# Nanobody mutants against a putative phage metallopeptidase domain-containing protein

The target was a putative phage metallopeptidase domain-containing protein.

Target sequence: MANDDERRPYPPVNFIASDNWQPYTRLIPANEVHEWVSRQILSDTGSIHNPDHEHLLEADLCFMWASDSFAKKGRHVLGQAEQVMLRAGGWQKARMEQQMHEWFGRIPKFIITLAADYCSQCSDLEFCALVEHELYHIAQATDDFGAPKFNKETGQPVLTLRDHDVEEFIGVVRRYGASKEVQELVDAANAPAEVAHIDIARSCGTCMLKLA

Starting nanobody, numbered sequentially along the chain: EVQLLESGGGEVQPGGSLRLSCAASGFPSFPLVLSWYRQAPGKQREWVSTIRGDSRTYYAESVKGRFTISRDNAKNTLYLQMSSLRAEDTAVYYCAKLEYDYDDDEDDPSEDAYWGQGTLVTVKP

In silico complex, binder last:
């Protein structure tokens, strides 16, 4: 009986309930997502462990639920990784700082926000892929020679936001062929997925019930 | 007075092995993070491997599985064990201590960045 502290996190039911609707997007901390990510993805004993994220083991990172997704450049944003920048003065900055302290007990360096309306209904595979997509946006900074950067005082990784591996129009590829980066993406897509459905089920719990 | 001094370079056949050393002297304490870089003739210098004070190690993809970085804190010495050497590994290998500010990820290394003089590794056909 797999009872499960290993079930993937879901948004709180009352957060997404229609009788709690508001005319503005609501945000709440999602500490349970951080705990699940640490256990299942960052830990070398996790069912979907990915060593590409080693630099995140001690990162100053927090997670949030947002009540709604939003549109940007014609696409729905279902998740977002951001570096916290309090670009305000006076009491506006004070309100922002107070809010961060009220949510997290500190001002974090990075926040990953997930759309609760999507995450409450998506498959376990889709949830894992979304979360890991956002984790890939928080990379270790590299020097001009390709070396990972480390803080001189603490020895901890220096972190930065990173864009996707490939951005290209399908029409360009169709007309002129794939660049090296596009070809690498194609090769990855044609290979078997590294994460088996059984590993997703073990990390999420809900999939095992559906598979049975 | 601060010095990083590489040794152990030489000629080797493909598939062979070499061990590079880097003696650190003049530092108040053995650096928390030390790295190997290399520069082949006519090419840009590139990162090879890094080791942290807690002995965690990092490798460029081109050398992963073939090279092993290590440190001896009692001897203030950094090592690079190279095996399964290939012609493309031919380069001058540099030991380095580069310093970065955590809150300033756009900065270049400070003037306190220290490079060794390099040691040549030649893999002959």
């Amino acid at each position: 009986m797999a009872n499960d502290d290993e079930r993937r996190p879901y948004p709180p039911v009352n957060f997404i309930a229609s009788d709690n609707w508001q005319p503005y997007t609501r945000l709440i901390p999602a500490n349970e997502v951080h705990e699940w990510v640490s256990r299942q993805i960052l830990s070398d004993t996790g069912s979907i462990h990915n060593p590409d994220h080693e630099h995140l083991l001690e990162a100053d990172l927090c997670f949030m639920w947002a009540s709604d997704s939003f549109a940007k450049k014609g696409r729905h944003v279902l998740g977002q990784a951001e570096q916290v920048m309090l670009r305000a003065g006076g009491w506006q900055k004070a309100r922002m700082e107070q809010q961060m302290h009220e949510w997290f007990g500190r001002i974090p360096k990075f926040i990953i926000t997930l759309a609760a309306d999507y995450c409450s209904q998506c498959s376990d595979l889709e949830f894992c892929a979304l979360v890991e997509h956002e984790l890939y946006h928080i990379a270790q900074a590299t020097d001009d020679f390709g070396a990972p950067k480390f803080n001189k005082e603490t020895g901890q990784p220096v972190l930065t936001l990173r864009d996707h591996d490939v951005e290209e129009f399908i029409g360009v590829v169709r007309r002129y062929g794939a660049s090296k980066e596009v070809q690498e993406l194609v090769d990855a897509a044609n290979a078997p997925a590294e994460v088996a459905h059984i590993d997703i089920a073990r990390s999420c719990g809900t999939c095992m019930l559906k598979l049975a | 007075e601060v010095q990083l001094l590489e040794s152990g370079g030489g000629e080797v056949q493909p598939g062979g092995s070499l061990r590079l050393s880097c003696a650190a002297s003049g530092f108040p304490s053995f650096p928390l993070v030390l790295s190997w870089y290399r520069q082949a003739p006519g090419k840009q210098r590139e990162w090879v491997s890094t080791i942290r004070g807690d002995s965690r190690t990092y490798y460029a993809e081109s050398v992963k599985g073939r090279f092993t970085i290590s440190r001896d804190n009692a001897k203030n010495t950094l090592y690079l064990q190279m095996s399964s050497l290939r012609a493309e590994d031919t380069a001058v290998y540099y030991c380095a201590k580069l310093e970065y500010d955590y809150d300033d990820d756009e900065d270049d290394p400070s003037e306190d960045a220290y490079w060794g003089q390099g040691t040549l590794v030649t893999v002959k056909p």

All structures and effects on binding were computed from models of the complex, and none was measured.

1. The R52Y mutant looked like a step backward in the prediction, so the starting design remained the parent. In the binder's CDR2, R52 had rested against target F150 and hydrogen-bonded to the backbone of target G155. With tyrosine, the nanobody could not be placed reliably, perhaps because a rigid ring could not reproduce arginine's reach to that backbone.

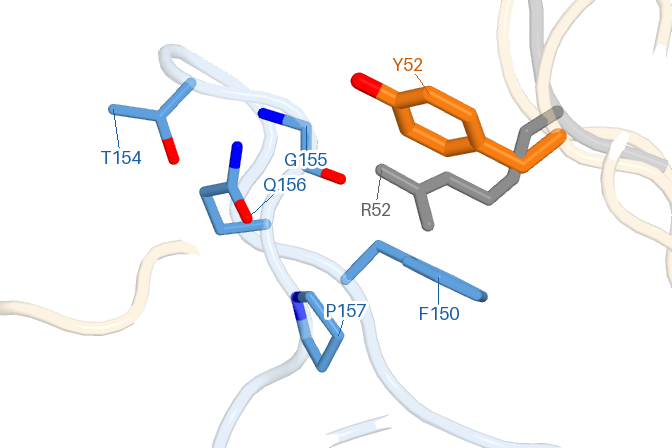
R52Y near target F150, G155 and P157, with the old side chain in gray, the new one in orange and target residues in blue. In every panel, a dashed line is a polar contact in that particular model; the text goes by what most predictions agree on, which may be fewer bonds.

2. S55G was predicted to benefit binding and was carried forward. Neither serine nor glycine at this CDR2 position made a lasting contact with the target, so the contacts did not explain the gain. Glycine may have eased a turn in the loop.

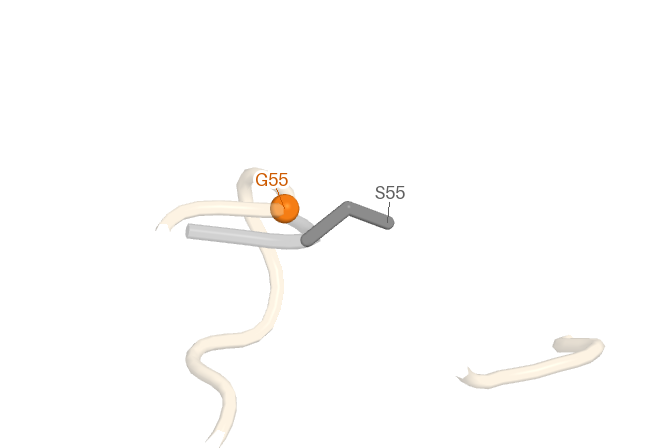
S55G, with no target residue close enough to be drawn.

3. Y102S was expected to leave the nanobody better able to bind, and this mutant became the parent. The CDR3 tyrosine had lain against target K109, N151 and V158, whereas serine only grazed the last two. Its neighbours gained contacts: binder D103 hydrogen-bonded to target N151, D104 formed a salt bridge with target K109, and D105 met target A141. Removing the ring probably let this acidic stretch settle onto the target.

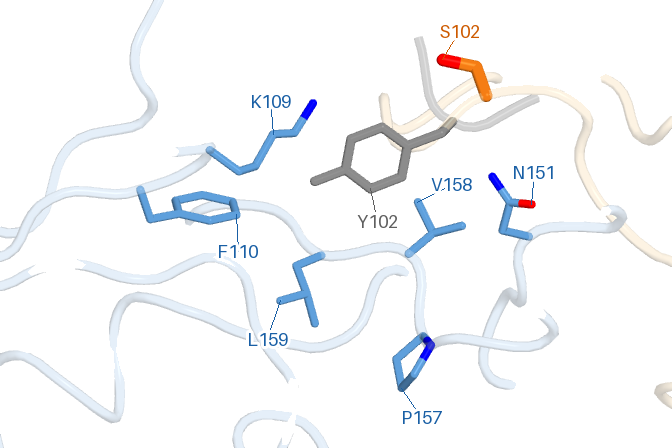
Y102S with target K109, N151 and V158.

4. In the model, R52F looked like a large step backward. Phenylalanine, whose side chain cannot donate a hydrogen bond, only brushed target G155. Binder T50 also lost its contact with target F150, and binder Y58 with target P148, suggesting that the ring unsettled the wider CDR2 surface.

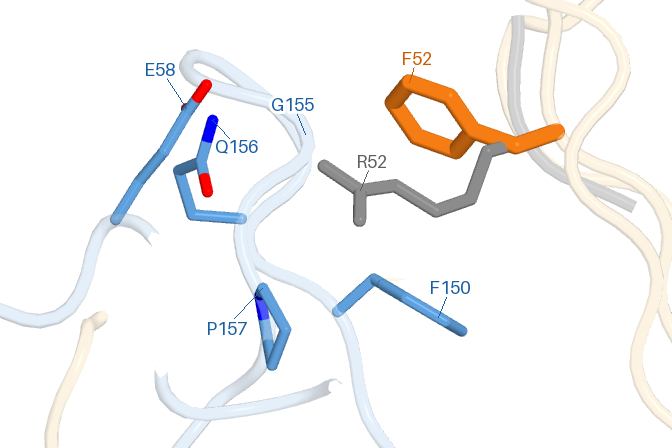
R52F with target F150, G155 and P157.

5. Together, L98K, D101L and D105L were predicted to be strongly detrimental, and no dependable binding mode emerged. In the parent's CDR3, L98 and D101 had made only marginal contacts, but D105 had sat against target A141 and T160 and paired with target K149. Losing that charge pair was a plausible cause, although the mutations were not separated.

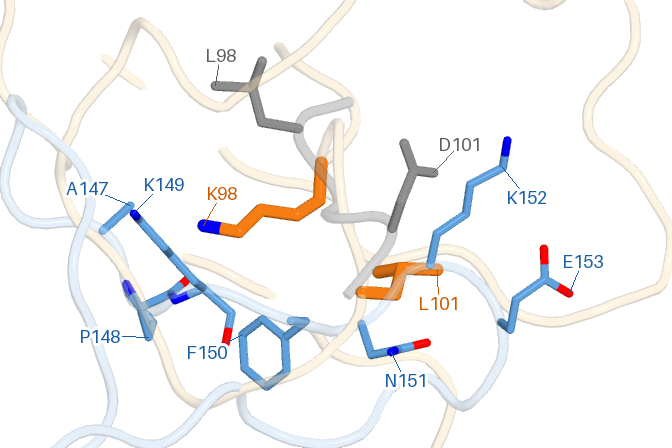
D101L and L98K laid onto the parent's pose, with target K149, N151 and K152.

6. D101Q was expected to leave the nanobody less able to bind. Both side chains only skimmed target N151 and K152, but binder D104 lost its salt bridge to target K109, and binder E106 its backbone hydrogen bond to target K149. The aspartate may therefore have acted indirectly, by supporting the shape of CDR3.

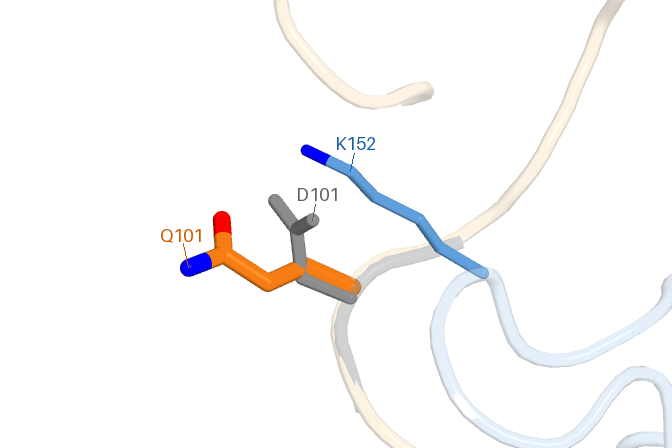
D101Q with target K152.

7. The D104W mutant looked like a wash in the prediction and was not retained. Tryptophan gave up the salt bridge to target K109 and lay against target Q83 and M85 instead. The new packing apparently offset the lost charge pair, or else neither contributed much.

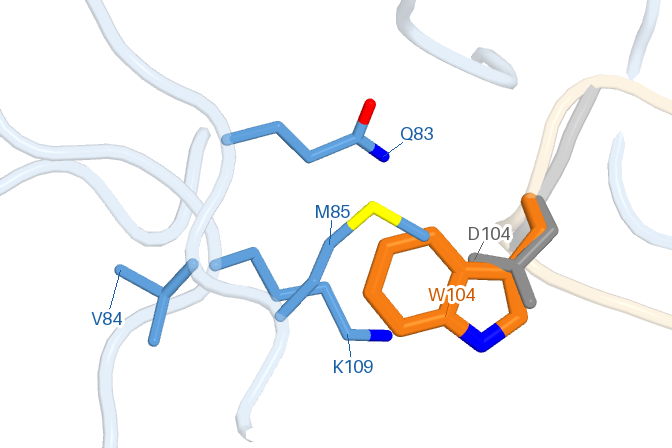
D104W with target Q83, M85 and K109.

8. Relative to the parent, D101G was computed to be detrimental to binding. Glycine remained at the fringe of target N151 and K152 and also brushed V158. Binder L32 gained a contact with target G155, but the contacts that D103, D104 and D105 had acquired with Y102S disappeared. As with glutamine, the losses fell further along CDR3, consistent with D101 organising the loop.

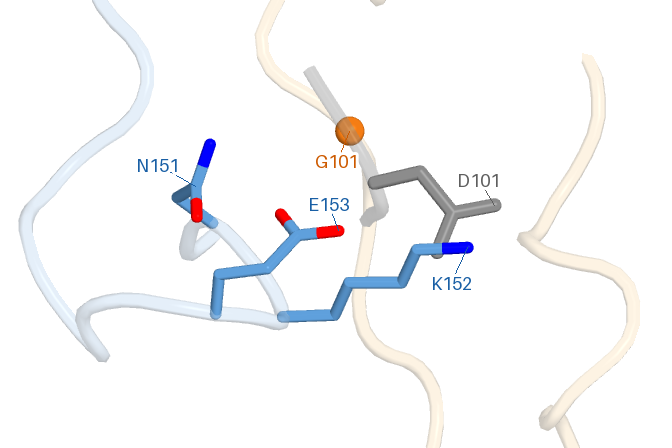
D101G with target N151, K152 and E153.

9. The mutant carrying Y100R, D103T and D107E was expected to be far less able to bind, and its position on the target was uncertain. Binder Y100 had leaned on target K149 and formed main-chain hydrogen bonds with target F150 and K152. Binder D103 had hydrogen-bonded to target N151, while D107 scarcely reached the target. An arginine beside target lysines may have been repelled, but no single mutation could be blamed.

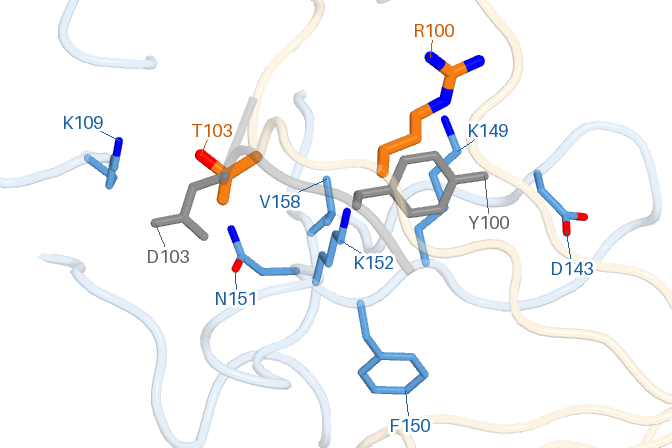
Y100R and D103T with target K109, K149, N151 and K152.

10. Combining L32K, R52Y and E99Y looked like a large predicted setback, with no well-defined complex. Binder L32, in CDR1, had skirted the target loop from K152 to G155, and binder E99 had rested on target K152. R52Y had already been unfavourable alone, and adding a lysine while removing an acid near target K152 may have compounded the loss.

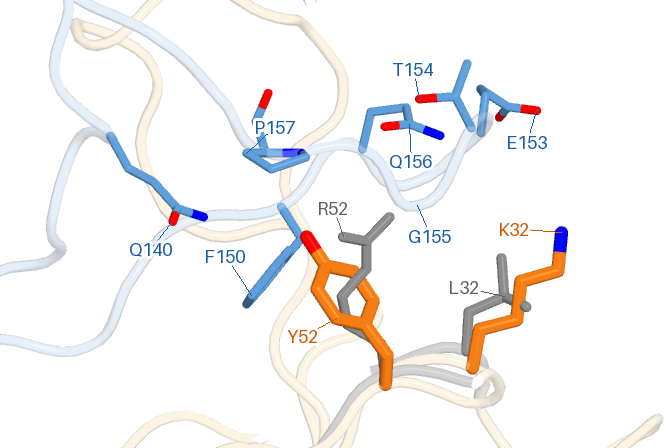
R52Y and L32K with target F150, E153, T154 and G155.

11. R56F, Y100A and D104I were jointly predicted to be very detrimental, and the model found no convincing placement. Binder R56 had only lightly touched target E54 and E58, and the salt bridge from D104 had been replaceable with tryptophan's packing. Removing the Y100 ring from target K149 was thus a reasonable suspect, though it was not tested alone.

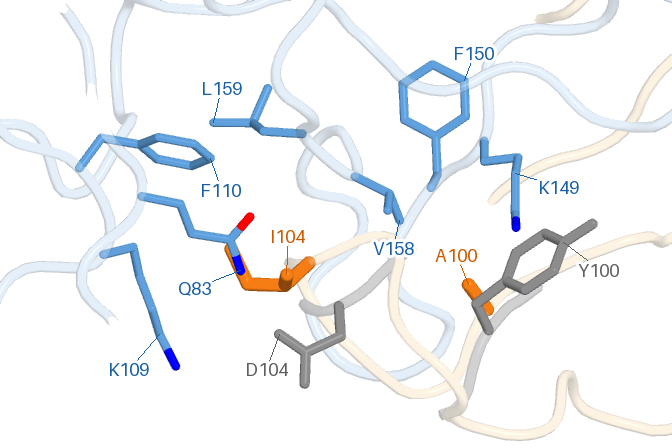
Y100A and D104I with target Q83, K109, K149 and F150.

12. Y58W, E99D and E106S together were expected to leave the nanobody better able to bind, and all three entered the parent. Each position kept its role: W58 covered target P148 and F150, D99 met target K152, and S106 retained the backbone hydrogen bond to target K149. Binder R56 gained a salt bridge to target E54, while binder L32 and R52 came to rest on target G155, with R52 leaving F150. The gain may have reflected this adjusted fit, but could not be assigned to one mutation.

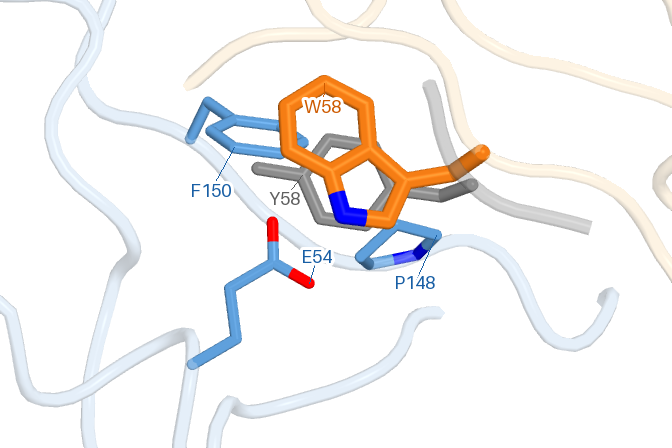
Y58W with target E54, P148 and F150.

13. The V33R, D99Y and D105I mutant looked much worse in the prediction and lacked a reliable pose. Binder V33, in CDR1, had packed against target F150, where a long, charged arginine may have fitted poorly. The other mutations removed acids that had faced target K152 and K149, so crowding and lost charge complementarity were both possible causes.

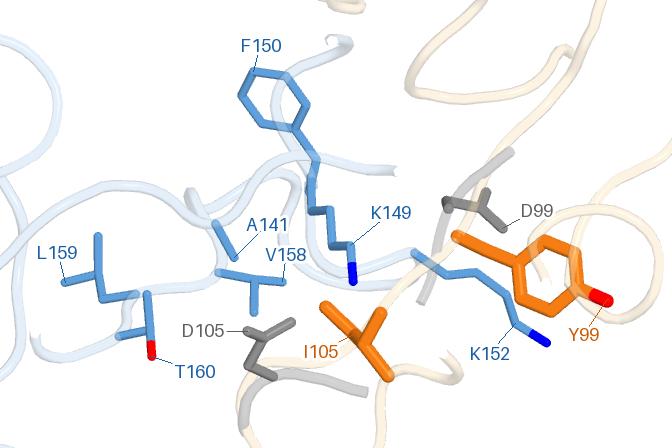
D105I and D99Y laid onto the parent's pose, with target A141, K149, K152 and T160.

14. S29K, L98I and D112Q were computed to be detrimental as a set. Binder position 29 made no lasting contact in either form, and I98 lost leucine's faint touch on target D143. In CDR3, D112 had formed a salt bridge with target K152, which glutamine hardly reached. Binder D101 gained packing on that lysine, but D104 lost its pairing with target K109. Weaker charge pairing may have accounted for the decline.

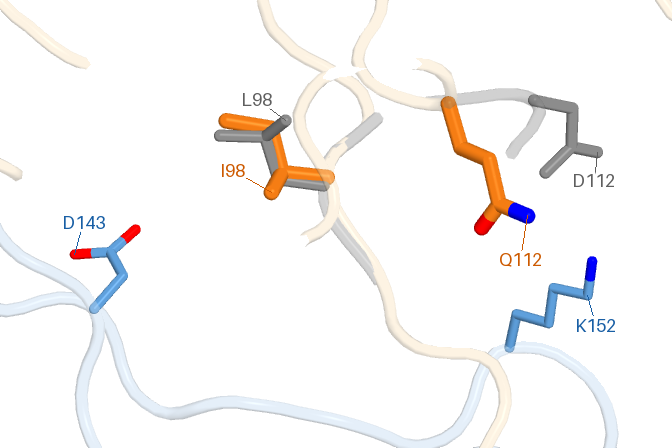
D112Q and L98I with target D143 and K152.

15. The combination of L98I, S106K and S110T was expected to leave the nanobody less able to bind. Binder K106 lay against target Q83 in place of serine's backbone hydrogen bond to target K149, and I98 and T110 lost marginal contacts. Binder D103 and D105 gained main-chain hydrogen bonds to target L159, and Y100 met target V158, but D112 lost its salt bridge to target K152. CDR3 appeared to have shifted, with the new contacts failing to compensate.

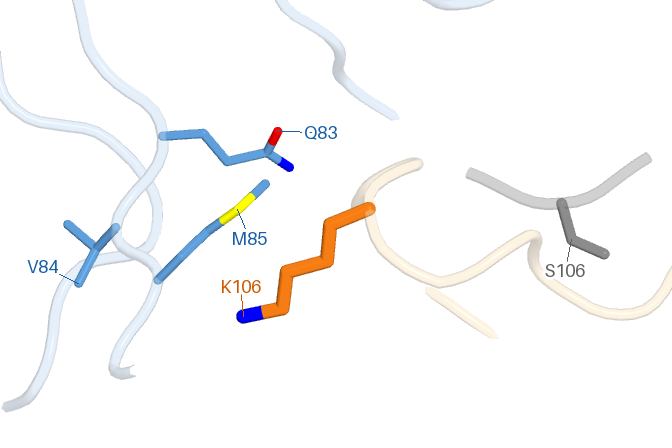
S106K with target Q83, V84 and M85, with the parent laid onto the mutant's pose.

16. W58I looked about level with the parent in the model and was not kept. Isoleucine still covered target P148 and F150, suggesting that hydrophobic contact sufficed without an aromatic ring. Binder R56 switched its salt bridge from target E54 to E58, R52 moved its packing from target G155 to F150, and D105 lost contact with target T160.

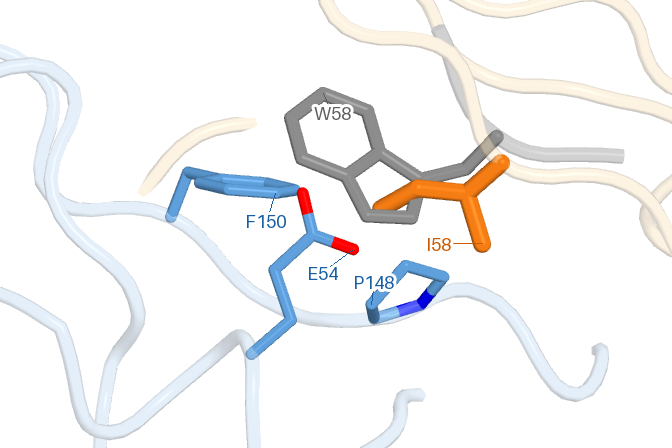
W58I with target E54, P148 and F150.

17. R52S was predicted to be detrimental relative to the parent. Serine made no lasting target contact, losing both the packing and the hydrogen bond at target G155. Since small and aromatic replacements all fared worse, arginine's combination of length and hydrogen-bond donors was probably what mattered.

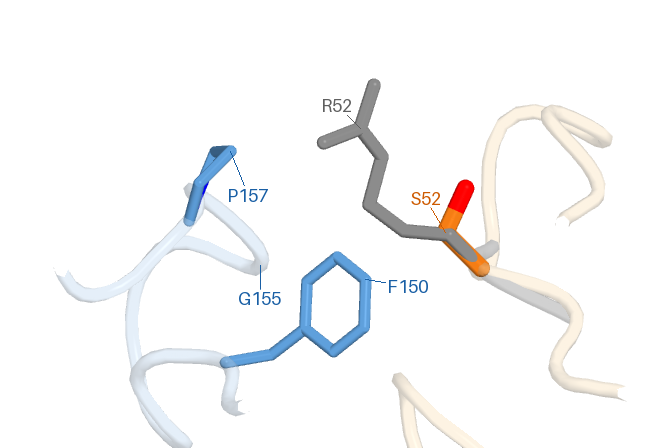
R52S with target F150, G155 and P157.

The best design was mutant 12, which carried S55G, Y58W, E99D, Y102S and E106S. It was predicted to bind far better than the starting nanobody, and its interface was modelled with confidence.

Final sequence: EVQLLESGGGEVQPGGSLRLSCAASGFPSFPLVLSWYRQAPGKQREWVSTIRGDGRTWYAESVKGRFTISRDNAKNTLYLQMSSLRAEDTAVYYCAKLDYDSDDDSDDPSEDAYWGQGTLVTVKP

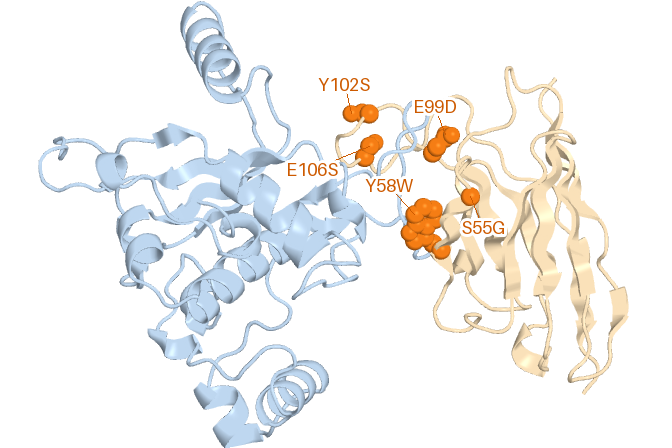
The final complex, with the target in pale blue, the binder in pale orange and side chains that differ from the start as orange spheres.

Overall, the predictions favoured a binder that held the target loop from D143 to G155 with both a hydrophobic surface and an acidic CDR3. Binder framework residues Y37, R45, W47 and W115 surrounded target F145, although they were never varied. Binder V33, T50 and position 58 packed around target F150, with tryptophan and isoleucine serving about equally at 58. In CDR2, the models also preferred arginine at 52, reaching the backbone of target G155, and glycine at 55.

In CDR3, the favoured design paired the Y100 backbone with the target loop and faced target K149 and K152 with D99, D105 and D112, though these binder positions were changed only in combinations. Single mutations supported aspartate at 101 and a small serine at 102, while 104 accepted either aspartate or tryptophan. The predictions argued against replacing R52 or D101, against a bulky tyrosine at 102 and, less directly, against adding positive charge to CDR3 or stripping its acids near the target's lysines.